# Designing a minibinder against the respiratory-chain NADH dehydrogenase 24 Kd subunit from *Anaerococcus*

Target sequence: MKIQVCAGARCTMLGSDIIYNRLSDFVEEFNNRIYKGDLDVQEIELEIEMVTCNDVCKKNKKNSPVVIVDGKIFTNAKTQVIMEYILDKAFEENFK

Starting binder sequence, 63 residues: QFNSSLKFFLRIYKKYMRLYSRGIISKNAAKWILLQFKSELEREGSFSEKDIKIVKELLKKID

The two are predicted to dock like this:
Amino acid sequence: MKIQVCAGARCTMLGSDIIYNRLSDFVEEFNNRIYKGDLDVQEIELEIEMVTCNDVCKKNKKNSPVVIVDGKIFTNAKTQVIMEYILDKAFEENFK
Amino acid sequence: QFNSSLKFFLRIYKKYMRLYSRGIISKNAAKWILLQFKSELEREGSFSEKDIKIVKELLKKID
Repeated sequence: MKIQVCAGARCTMLGSDIIYNRLSDFVEEFNNRIYKGDLDVQEIELEIEMVTCNDVCKKNKKNSPVVIVDGKIFTNAKTQVIMEYILDKAFEENFK
Repeated sequence: QFNSSLKFFLRIYKKYMRLYSRGIISKNAAKWILLQFKSELEREGSFSEKDIKIVKELLKKID
């Protein structure tokens, strides 16, 4: 699962760097707990990166900050919303 | 409190306590997940004092 955080100036001003840092800590610990066997999930590894500005930010200033998870676009992103989506996807088969 | 941070936290709590009870995640992993959401919601300034007390009591019961 790939998490992409917008590095554009507007997104950074609105806290995308903070979102990136907090999600990075979450991703690192999530992956560590998979290796330790604390999480019995399907074969999934999380990766996170900063990416260049998407046209979504340019189209509407209220869209910032932008986060993208496996192609799904989150506008006005909040860390807890992204974390819930990540976990919902990771445990999708277990919630059925 | 239809969109309150407490309602959000309770949804997360129910989900992951169920996974713990089914043996899908360990107690420590469930607690870690719930602490991450508590931390993020606290940083947003979204919890009242009453609501944070409820959240703390729920986390204490995991032990």

All structures and binding effects described here were computed; none was measured in a laboratory.

## Serine 26 to threonine

The starting design was the first working design. Relative to it, the mutation of serine 26 to threonine made the predicted interaction with the target stronger. Residue 26 sits in the loop between the binder's two helices. Ser26 had only grazed the target's Asp38. Thr26 packed against that aspartate and formed two hydrogen bonds with it, one of them between the two backbones. Elsewhere, the binder's Phe8 gained packing on the target's Val81. Threonine keeps serine's hydroxyl and adds a methyl group, which probably let it hold Asp38 by both polar and packing contacts. Thr26 was carried forward into the working design.

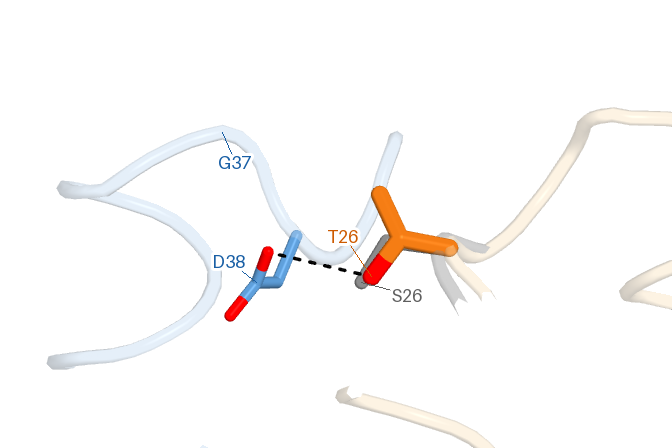
Serine 26 to threonine beside the target's Gly37 and Asp38, with the old side chain in gray, the new one in orange and the target's residues in blue. These views use one predicted model apiece and draw its polar contacts as dashes; a bond that most other predictions lack is treated as absent in the text.

## Tyrosine 16 to histidine, arginine 43 to lysine, phenylalanine 47 to leucine

Computed together against the working design, these three mutations were flat for predicted binding. Tyr16, on helix 1, had packed on the target's Leu87, Phe91 and Phe95; His16 kept only Leu87. Lys43, on helix 2, stayed where Arg43 had been, against the target's Arg22, whose charge is also positive. Residue 47 had no steady contact before or after. Phe8 lost Val81, and Gln36 exchanged the target's Phe26 for Met83, while Ile33 gained packing on Leu87. These gains may have offset the smaller histidine's lost contacts, but the trio cannot show this. The working design kept its original residues.

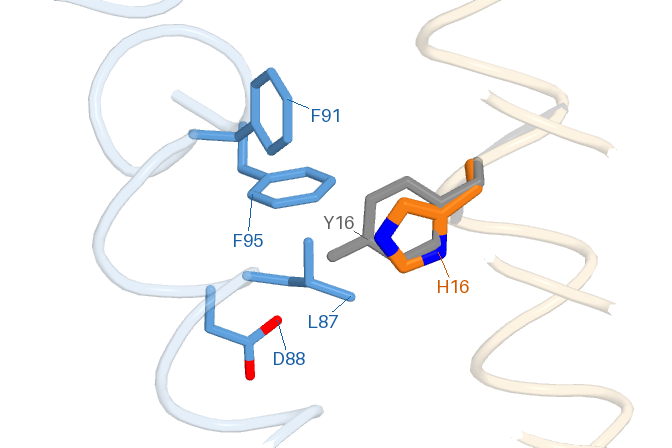
Tyrosine 16 to histidine, shown with the target's Leu87, Asp88, Phe91 and Phe95.

## Lysine 15 to tyrosine

In the comparison of the tyrosine 15 variant with the working design, the variant was predicted to bind far weaker. On helix 1, Lys15 had formed salt bridges with the target's Glu84 and Asp88 while packing on Phe95. Tyr15 kept the Phe95 contact but lost both salt bridges. Nearby, Tyr16 also lost Phe95, and Arg22 lost its hydrogen bond to the backbone of the target's Asn94. New contacts from Gln36 to Met83 and from Ser39 to the target's Arg22 did not make up the difference. The likeliest reason is charge: tyrosine is neutral and cannot pair with two acids. Lys15 stayed in the working design.

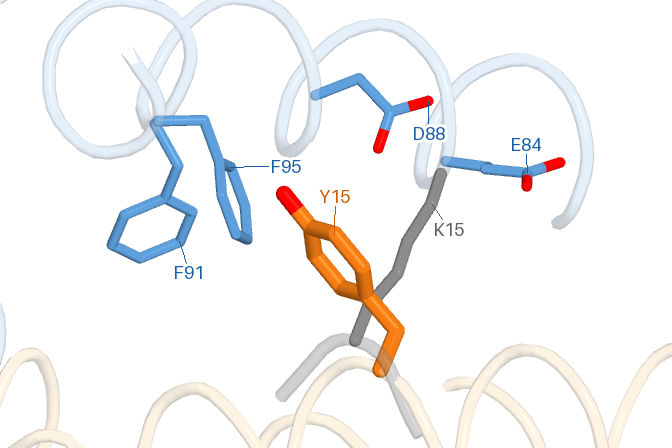
Lysine 15 to tyrosine, shown with the target's Glu84, Asp88, Phe91 and Phe95.

## Arginine 22 to lysine, isoleucine 24 to valine, arginine 43 to glutamine

These three changes were made to the binder at once, and the predicted outcome for binding was a steep decline. Arg22, at the end of helix 1, had used its side chain to hydrogen-bond the backbone of Asn94; Lys22 made no steady contact. In the loop, Val24 still packed on Asn94 but lost Phe91 and the backbone pairing with the target's Asp40. Gln43, by contrast, gained hydrogen bonds to the target's Arg22, where Arg43 had placed a like charge. Losses at Phe8 and Lys15 added to the damage. The lost contacts around residues 22 and 24 plausibly outweighed the gain at 43, though the mutations were not separated. None was carried forward.

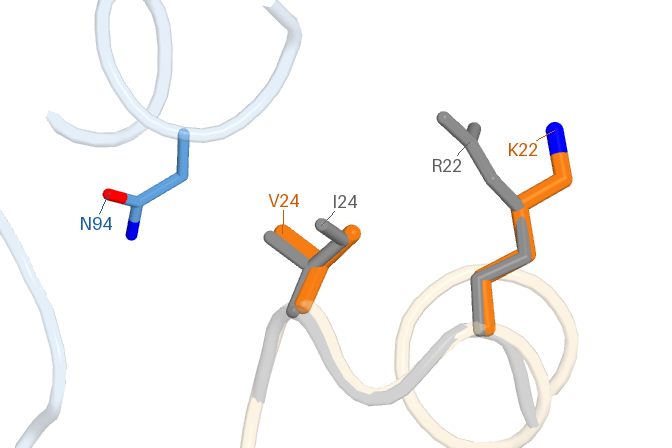
Arginine 22 to lysine and isoleucine 24 to valine near the target's Asn94, with the old binder laid onto the new pose.

## Arginine 11 to alanine, isoleucine 24 to threonine, phenylalanine 37 to leucine

Carrying these three mutations, the modelled complex appeared far less stable than the working design. Arg11 had formed a salt bridge with Glu84, and Ala11 touched nothing steadily. Thr24 only brushed Asn94, without Ile24's pairing to Asp40. On helix 2, Phe37 had packed on Gln80, Met83, Glu84 and Leu87, whereas Leu37 kept only Leu87. The whole binder also shifted on the target, and Thr26 lost its backbone hydrogen bond with Asp38. Losing a charge pair and a broad aromatic contact together may explain the drop, but no single mutation can be blamed. The working design was unchanged.

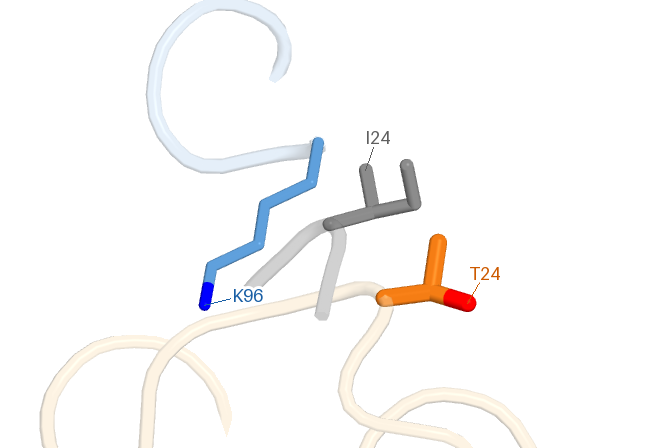
Isoleucine 24 to threonine near the target's Lys96, with the old binder laid onto the new pose.

## Isoleucine 24 to leucine, isoleucine 25 to methionine, leucine 41 to phenylalanine

Relative to the working design, this trio made the predicted interaction with the target weaker. Leu24 gave up the pairing with Asp40 and the packing on Phe91 and Asn94, and its backbone hydrogen-bonded Asn94 instead. Met25, also in the loop, kept Phe91 but lost the target's Leu39. Phe41, on helix 2, packed on Gln80 just as Leu41 had. Arg22 again lost its bond to the backbone of Asn94. All three replacements are hydrophobic, so the loss probably came from how the loop fitted rather than from polarity. The mutations were set aside.

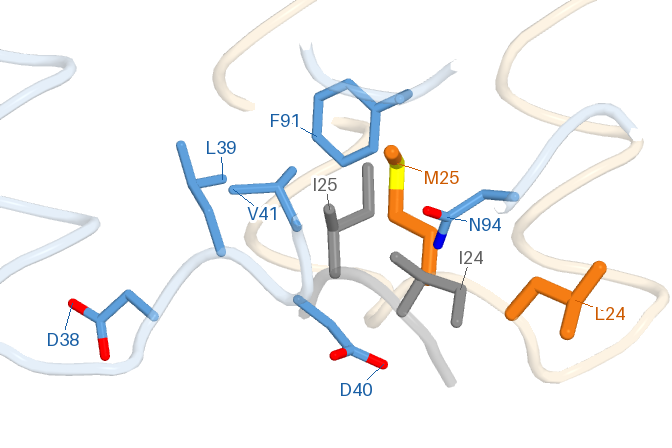
Isoleucine 24 to leucine and isoleucine 25 to methionine, shown with the target's Asp38, Leu39, Asp40, Val41, Phe91 and Asn94.

## Arginine 22 to lysine, isoleucine 24 to valine, glutamate 40 to valine

Computed against the working design, this combination was negative for predicted binding. Lys22 and Val24 lost the same contacts as when they were paired with glutamine 43. The new element was on helix 2: Glu40 had formed a salt bridge with the target's Arg22 and packed on Thr79 and Met83. Val40 packed on all three of these residues and on Gln80, but could not form the salt bridge. Trading charge for greasy contact next to an arginine was probably a poor exchange, although the other two mutations may have contributed. Glu40 remained in the working design.

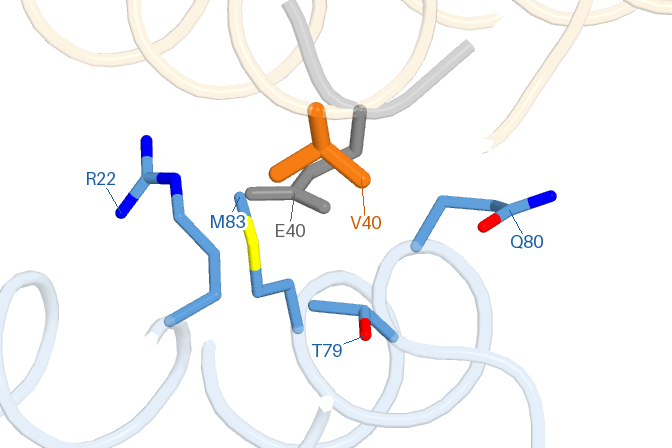
Glutamate 40 to valine, shown with the target's Arg22, Thr79, Gln80 and Met83.

## Isoleucine 24 to asparagine, isoleucine 25 to methionine, tryptophan 32 to glutamine

Against the working design, this variant was predicted to bind far weaker. Asn24 only skimmed Asn94, Phe95 and Lys96, and Met25 swapped Leu39 and Phe91 for Phe95. Trp32, on helix 2, had covered the target's Phe26, Glu29, Phe30 and Arg33. Gln32 instead hydrogen-bonded the backbone of Asp38 and packed on Leu39. Tyr16 lost both Phe91 and Phe95. Polar side chains at 24 and 32 likely gave too little hydrophobic contact, but the three effects cannot be told apart. The working design stood.

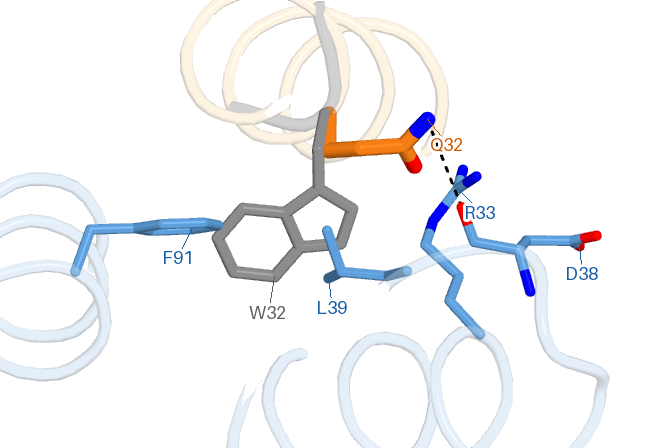
Tryptophan 32 to glutamine, shown with the target's Arg33, Asp38, Leu39 and Phe91, with the old binder laid onto the new pose.

## Tryptophan 32 to aspartate

This single change to the binder brought a predicted decline in binding. It tested position 32 alone. Trp32's packing on Phe26, Glu29, Phe30 and Arg33 disappeared, leaving Asp32 with only a light touch on Arg33. Gln36 gained a hydrogen bond to Glu29 but lost Phe26, and Thr26 lost one of its hydrogen bonds to Asp38. A small, charged side chain probably cannot replace a large aromatic one beside two phenylalanines. Trp32 was retained.

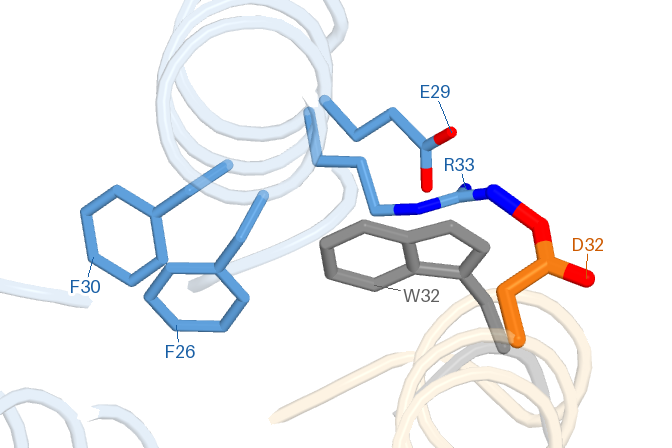
Tryptophan 32 to aspartate, shown with the target's Phe26, Glu29, Phe30 and Arg33.

## Isoleucine 33 to phenylalanine

Carrying phenylalanine 33, the modelled complex appeared far less stable than the working design. Ile33, on helix 2, had only lightly touched Leu39 and Leu87. Phe33 packed on both, and on Phe26, Phe30 and Phe91 as well. Yet Tyr16 lost Phe91 and Phe95, and Phe8 lost Val81. The bulkier ring may have won its contacts at its neighbours' expense, so more contact at one residue did not mean a better predicted interface. Ile33 stayed.

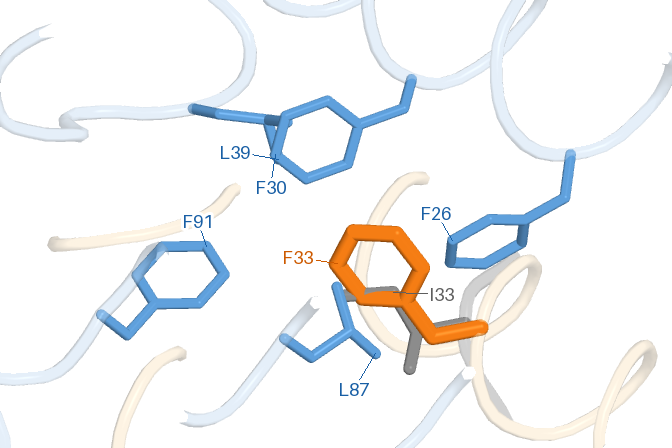
Isoleucine 33 to phenylalanine, shown with the target's Phe26, Phe30, Leu39, Leu87 and Phe91.

## Isoleucine 12 to threonine, phenylalanine 37 to tyrosine, glutamate 40 to serine

Relative to the working design, these mutations made the predicted interaction much weaker. Ile12, on helix 1, had packed on Glu84, but Thr12 made no steady contact. Tyr37 kept Glu84 and Leu87 while losing Gln80 and Met83. Ser40 lost the salt bridge with the target's Arg22 and packed on Gln80 instead. Arg11's salt bridge with Glu84 also vanished. The missing charge pairs are a likely part of the cause, though the trio leaves each mutation's share unknown. The working design did not change.

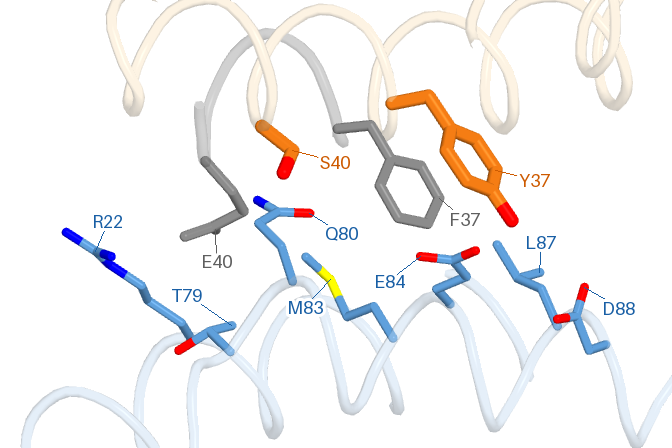
Phenylalanine 37 to tyrosine and glutamate 40 to serine, shown with the target's Arg22, Thr79, Gln80, Met83, Glu84, Leu87 and Asp88.

## Isoleucine 33 to leucine

Computed against the working design, leucine 33 was negative for predicted binding. Leu33 packed on the target's Phe26 and Leu87, more contact than Ile33 had made, and no contact was lost elsewhere. The contacts therefore do not explain the decline. Isoleucine was kept at this position.

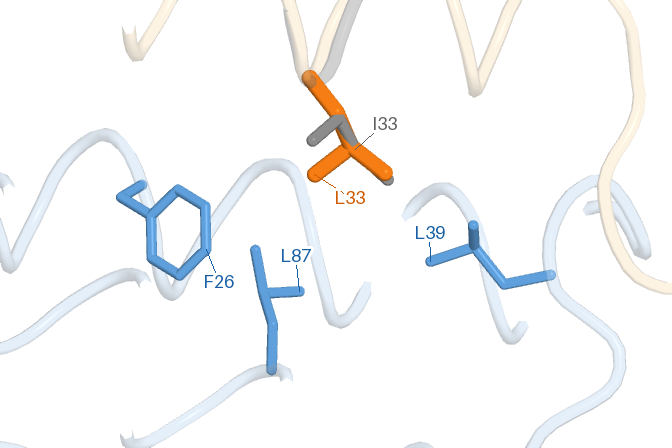
Isoleucine 33 to leucine, shown with the target's Phe26, Leu39 and Leu87.

## Isoleucine 24 to lysine

The lysine 24 variant and the working design were predicted to bind about equally well. Lys24 lost the pairing with Asp40 and the packing on Phe91, but it still packed on Asn94 and hydrogen-bonded it through its own backbone. Arg22 lost its bond to Asn94, and Ile25 lost Leu39. In exchange, Tyr16 gained hydrogen bonds to Asp88 and to the backbones of Leu87 and Asp88. These new polar contacts may have balanced the losses. With no predicted gain, Ile24 stayed in the working design.

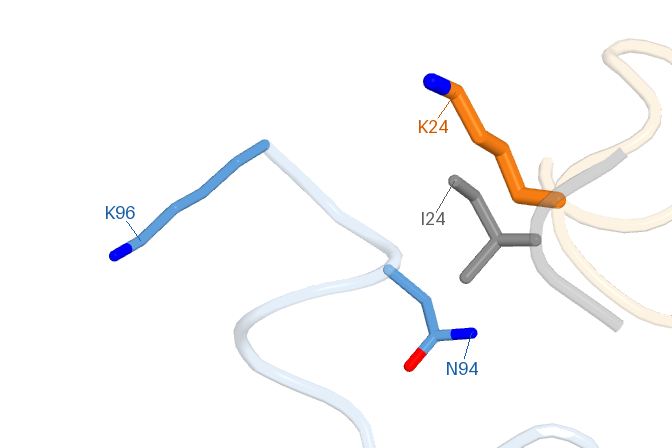
Isoleucine 24 to lysine, shown with the target's Asn94 and Lys96, with the old binder laid onto the new pose.

## Glutamine 1 to leucine

This change at the start of the binder chain produced essentially no change in predicted binding. Neither Gln1 nor Leu1 had a steady contact with the target, so a flat result is what their position would suggest. The working design kept Gln1.

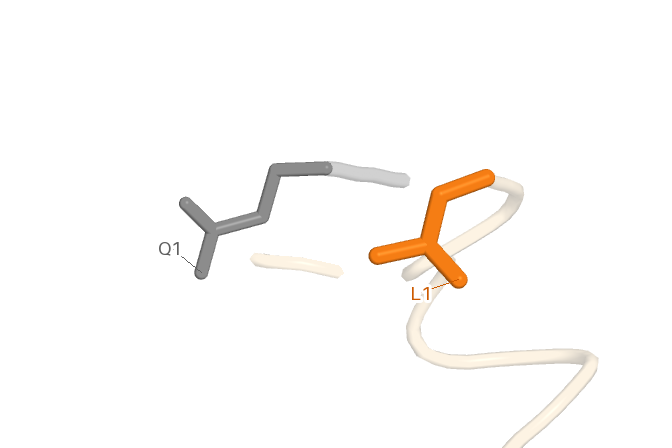
Glutamine 1 to leucine, with the old binder laid onto the new pose and no target residue close enough to be drawn.

## Arginine 22 to glutamate

Carrying glutamate 22, the modelled complex appeared less stable than the working design. This mutation tested position 22 alone. Arg22's hydrogen bond to the backbone of Asn94 was lost, and Glu22 found no steady contact to replace it. Phe8 also lost Val81, and Thr26 lost a hydrogen bond to Asp38. The missing anchor at Asn94 may account for the decline, although the lysine 24 variant lost the same bond without a predicted penalty. Arg22 was retained.

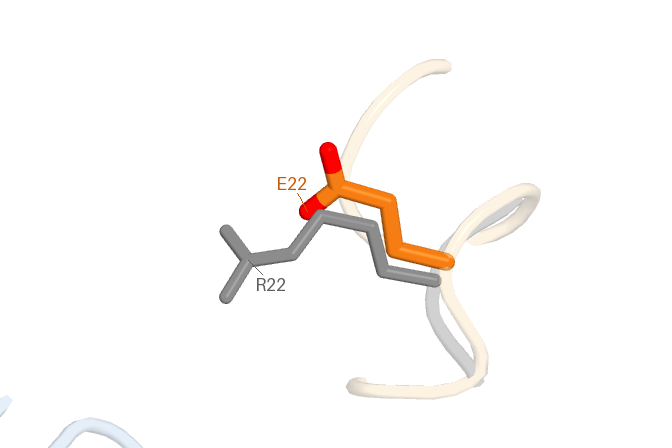
Arginine 22 to glutamate, with the old binder laid onto the new pose and no target residue close enough to be drawn.

## Isoleucine 24 to valine, alanine 29 to glycine, glutamine 36 to glutamate

Relative to the working design, this trio made the predicted interaction with the target stronger. Val24 kept everything Ile24 had: the backbone pairing with Asp40 and the packing on Phe91 and Asn94. On helix 2, Gly29 merely grazed Asp38 and Leu39, where Ala29 had packed. Glu36 still packed on Phe26, as Gln36 had. Leu19 gained packing on Asn94. These small shifts do not clearly explain the improvement, and the three mutations were not tested apart. All three were carried forward.

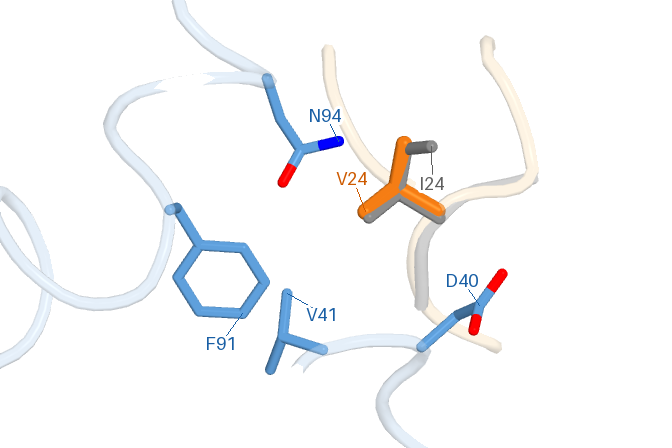
Isoleucine 24 to valine, shown with the target's Asp40, Val41, Phe91 and Asn94.

## The final design

The best design overall was this last one, which combined threonine 26 with valine 24, glycine 29 and glutamate 36. It was predicted to bind far better than the starting design, and its modelled interface was confident.

Final binder sequence: QFNSSLKFFLRIYKKYMRLYSRGVITKNGAKWILLEFKSELEREGSFSEKDIKIVKELLKKID

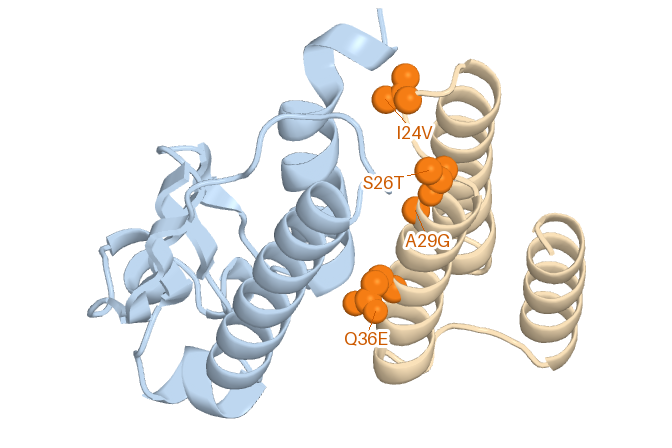
The whole final complex, with the target in pale blue, the binder in pale orange and the side chains that differ from the start as orange spheres.

## What this target wants from a binder

The predictions favored a binder that pairs charges along one edge and packs hydrophobic side chains between them. On helix 1, position 15 wanted a positive side chain facing the target's Glu84 and Asp88; tyrosine there was strongly unfavorable. Arg11 also paired with Glu84, but its loss was modelled only alongside other mutations. Arginine suited position 22, where glutamate alone was worse and lysine appeared only in losing combinations.

On helix 2, position 32 wanted a large aromatic side chain over Phe26 and Phe30. Aspartate alone was worse, and glutamine fared badly in a group. Phe37 and Glu40 probably matter too, the first for its broad packing and the second for its salt bridge with the target's Arg22, but their replacements were never isolated. Position 33 favored isoleucine: both leucine and phenylalanine lowered predicted binding despite touching more of the target.

In the loop, threonine 26 was a clear predicted gain, with its contacts centered on Asp38. Position 24 was more forgiving. Valine worked when Arg22 was kept, and lysine was neutral, while threonine, leucine and asparagine appeared only in losing groups. Tyr16 packed widely, yet histidine there was tolerated in a neutral trio.

The predictions therefore advise against removing the positive charge at 15, shrinking the aromatic at 32, or enlarging the side chain at 33 merely to add contacts. Glycine 29 and glutamate 36 belong to a successful combination, but how much either contributes remains open.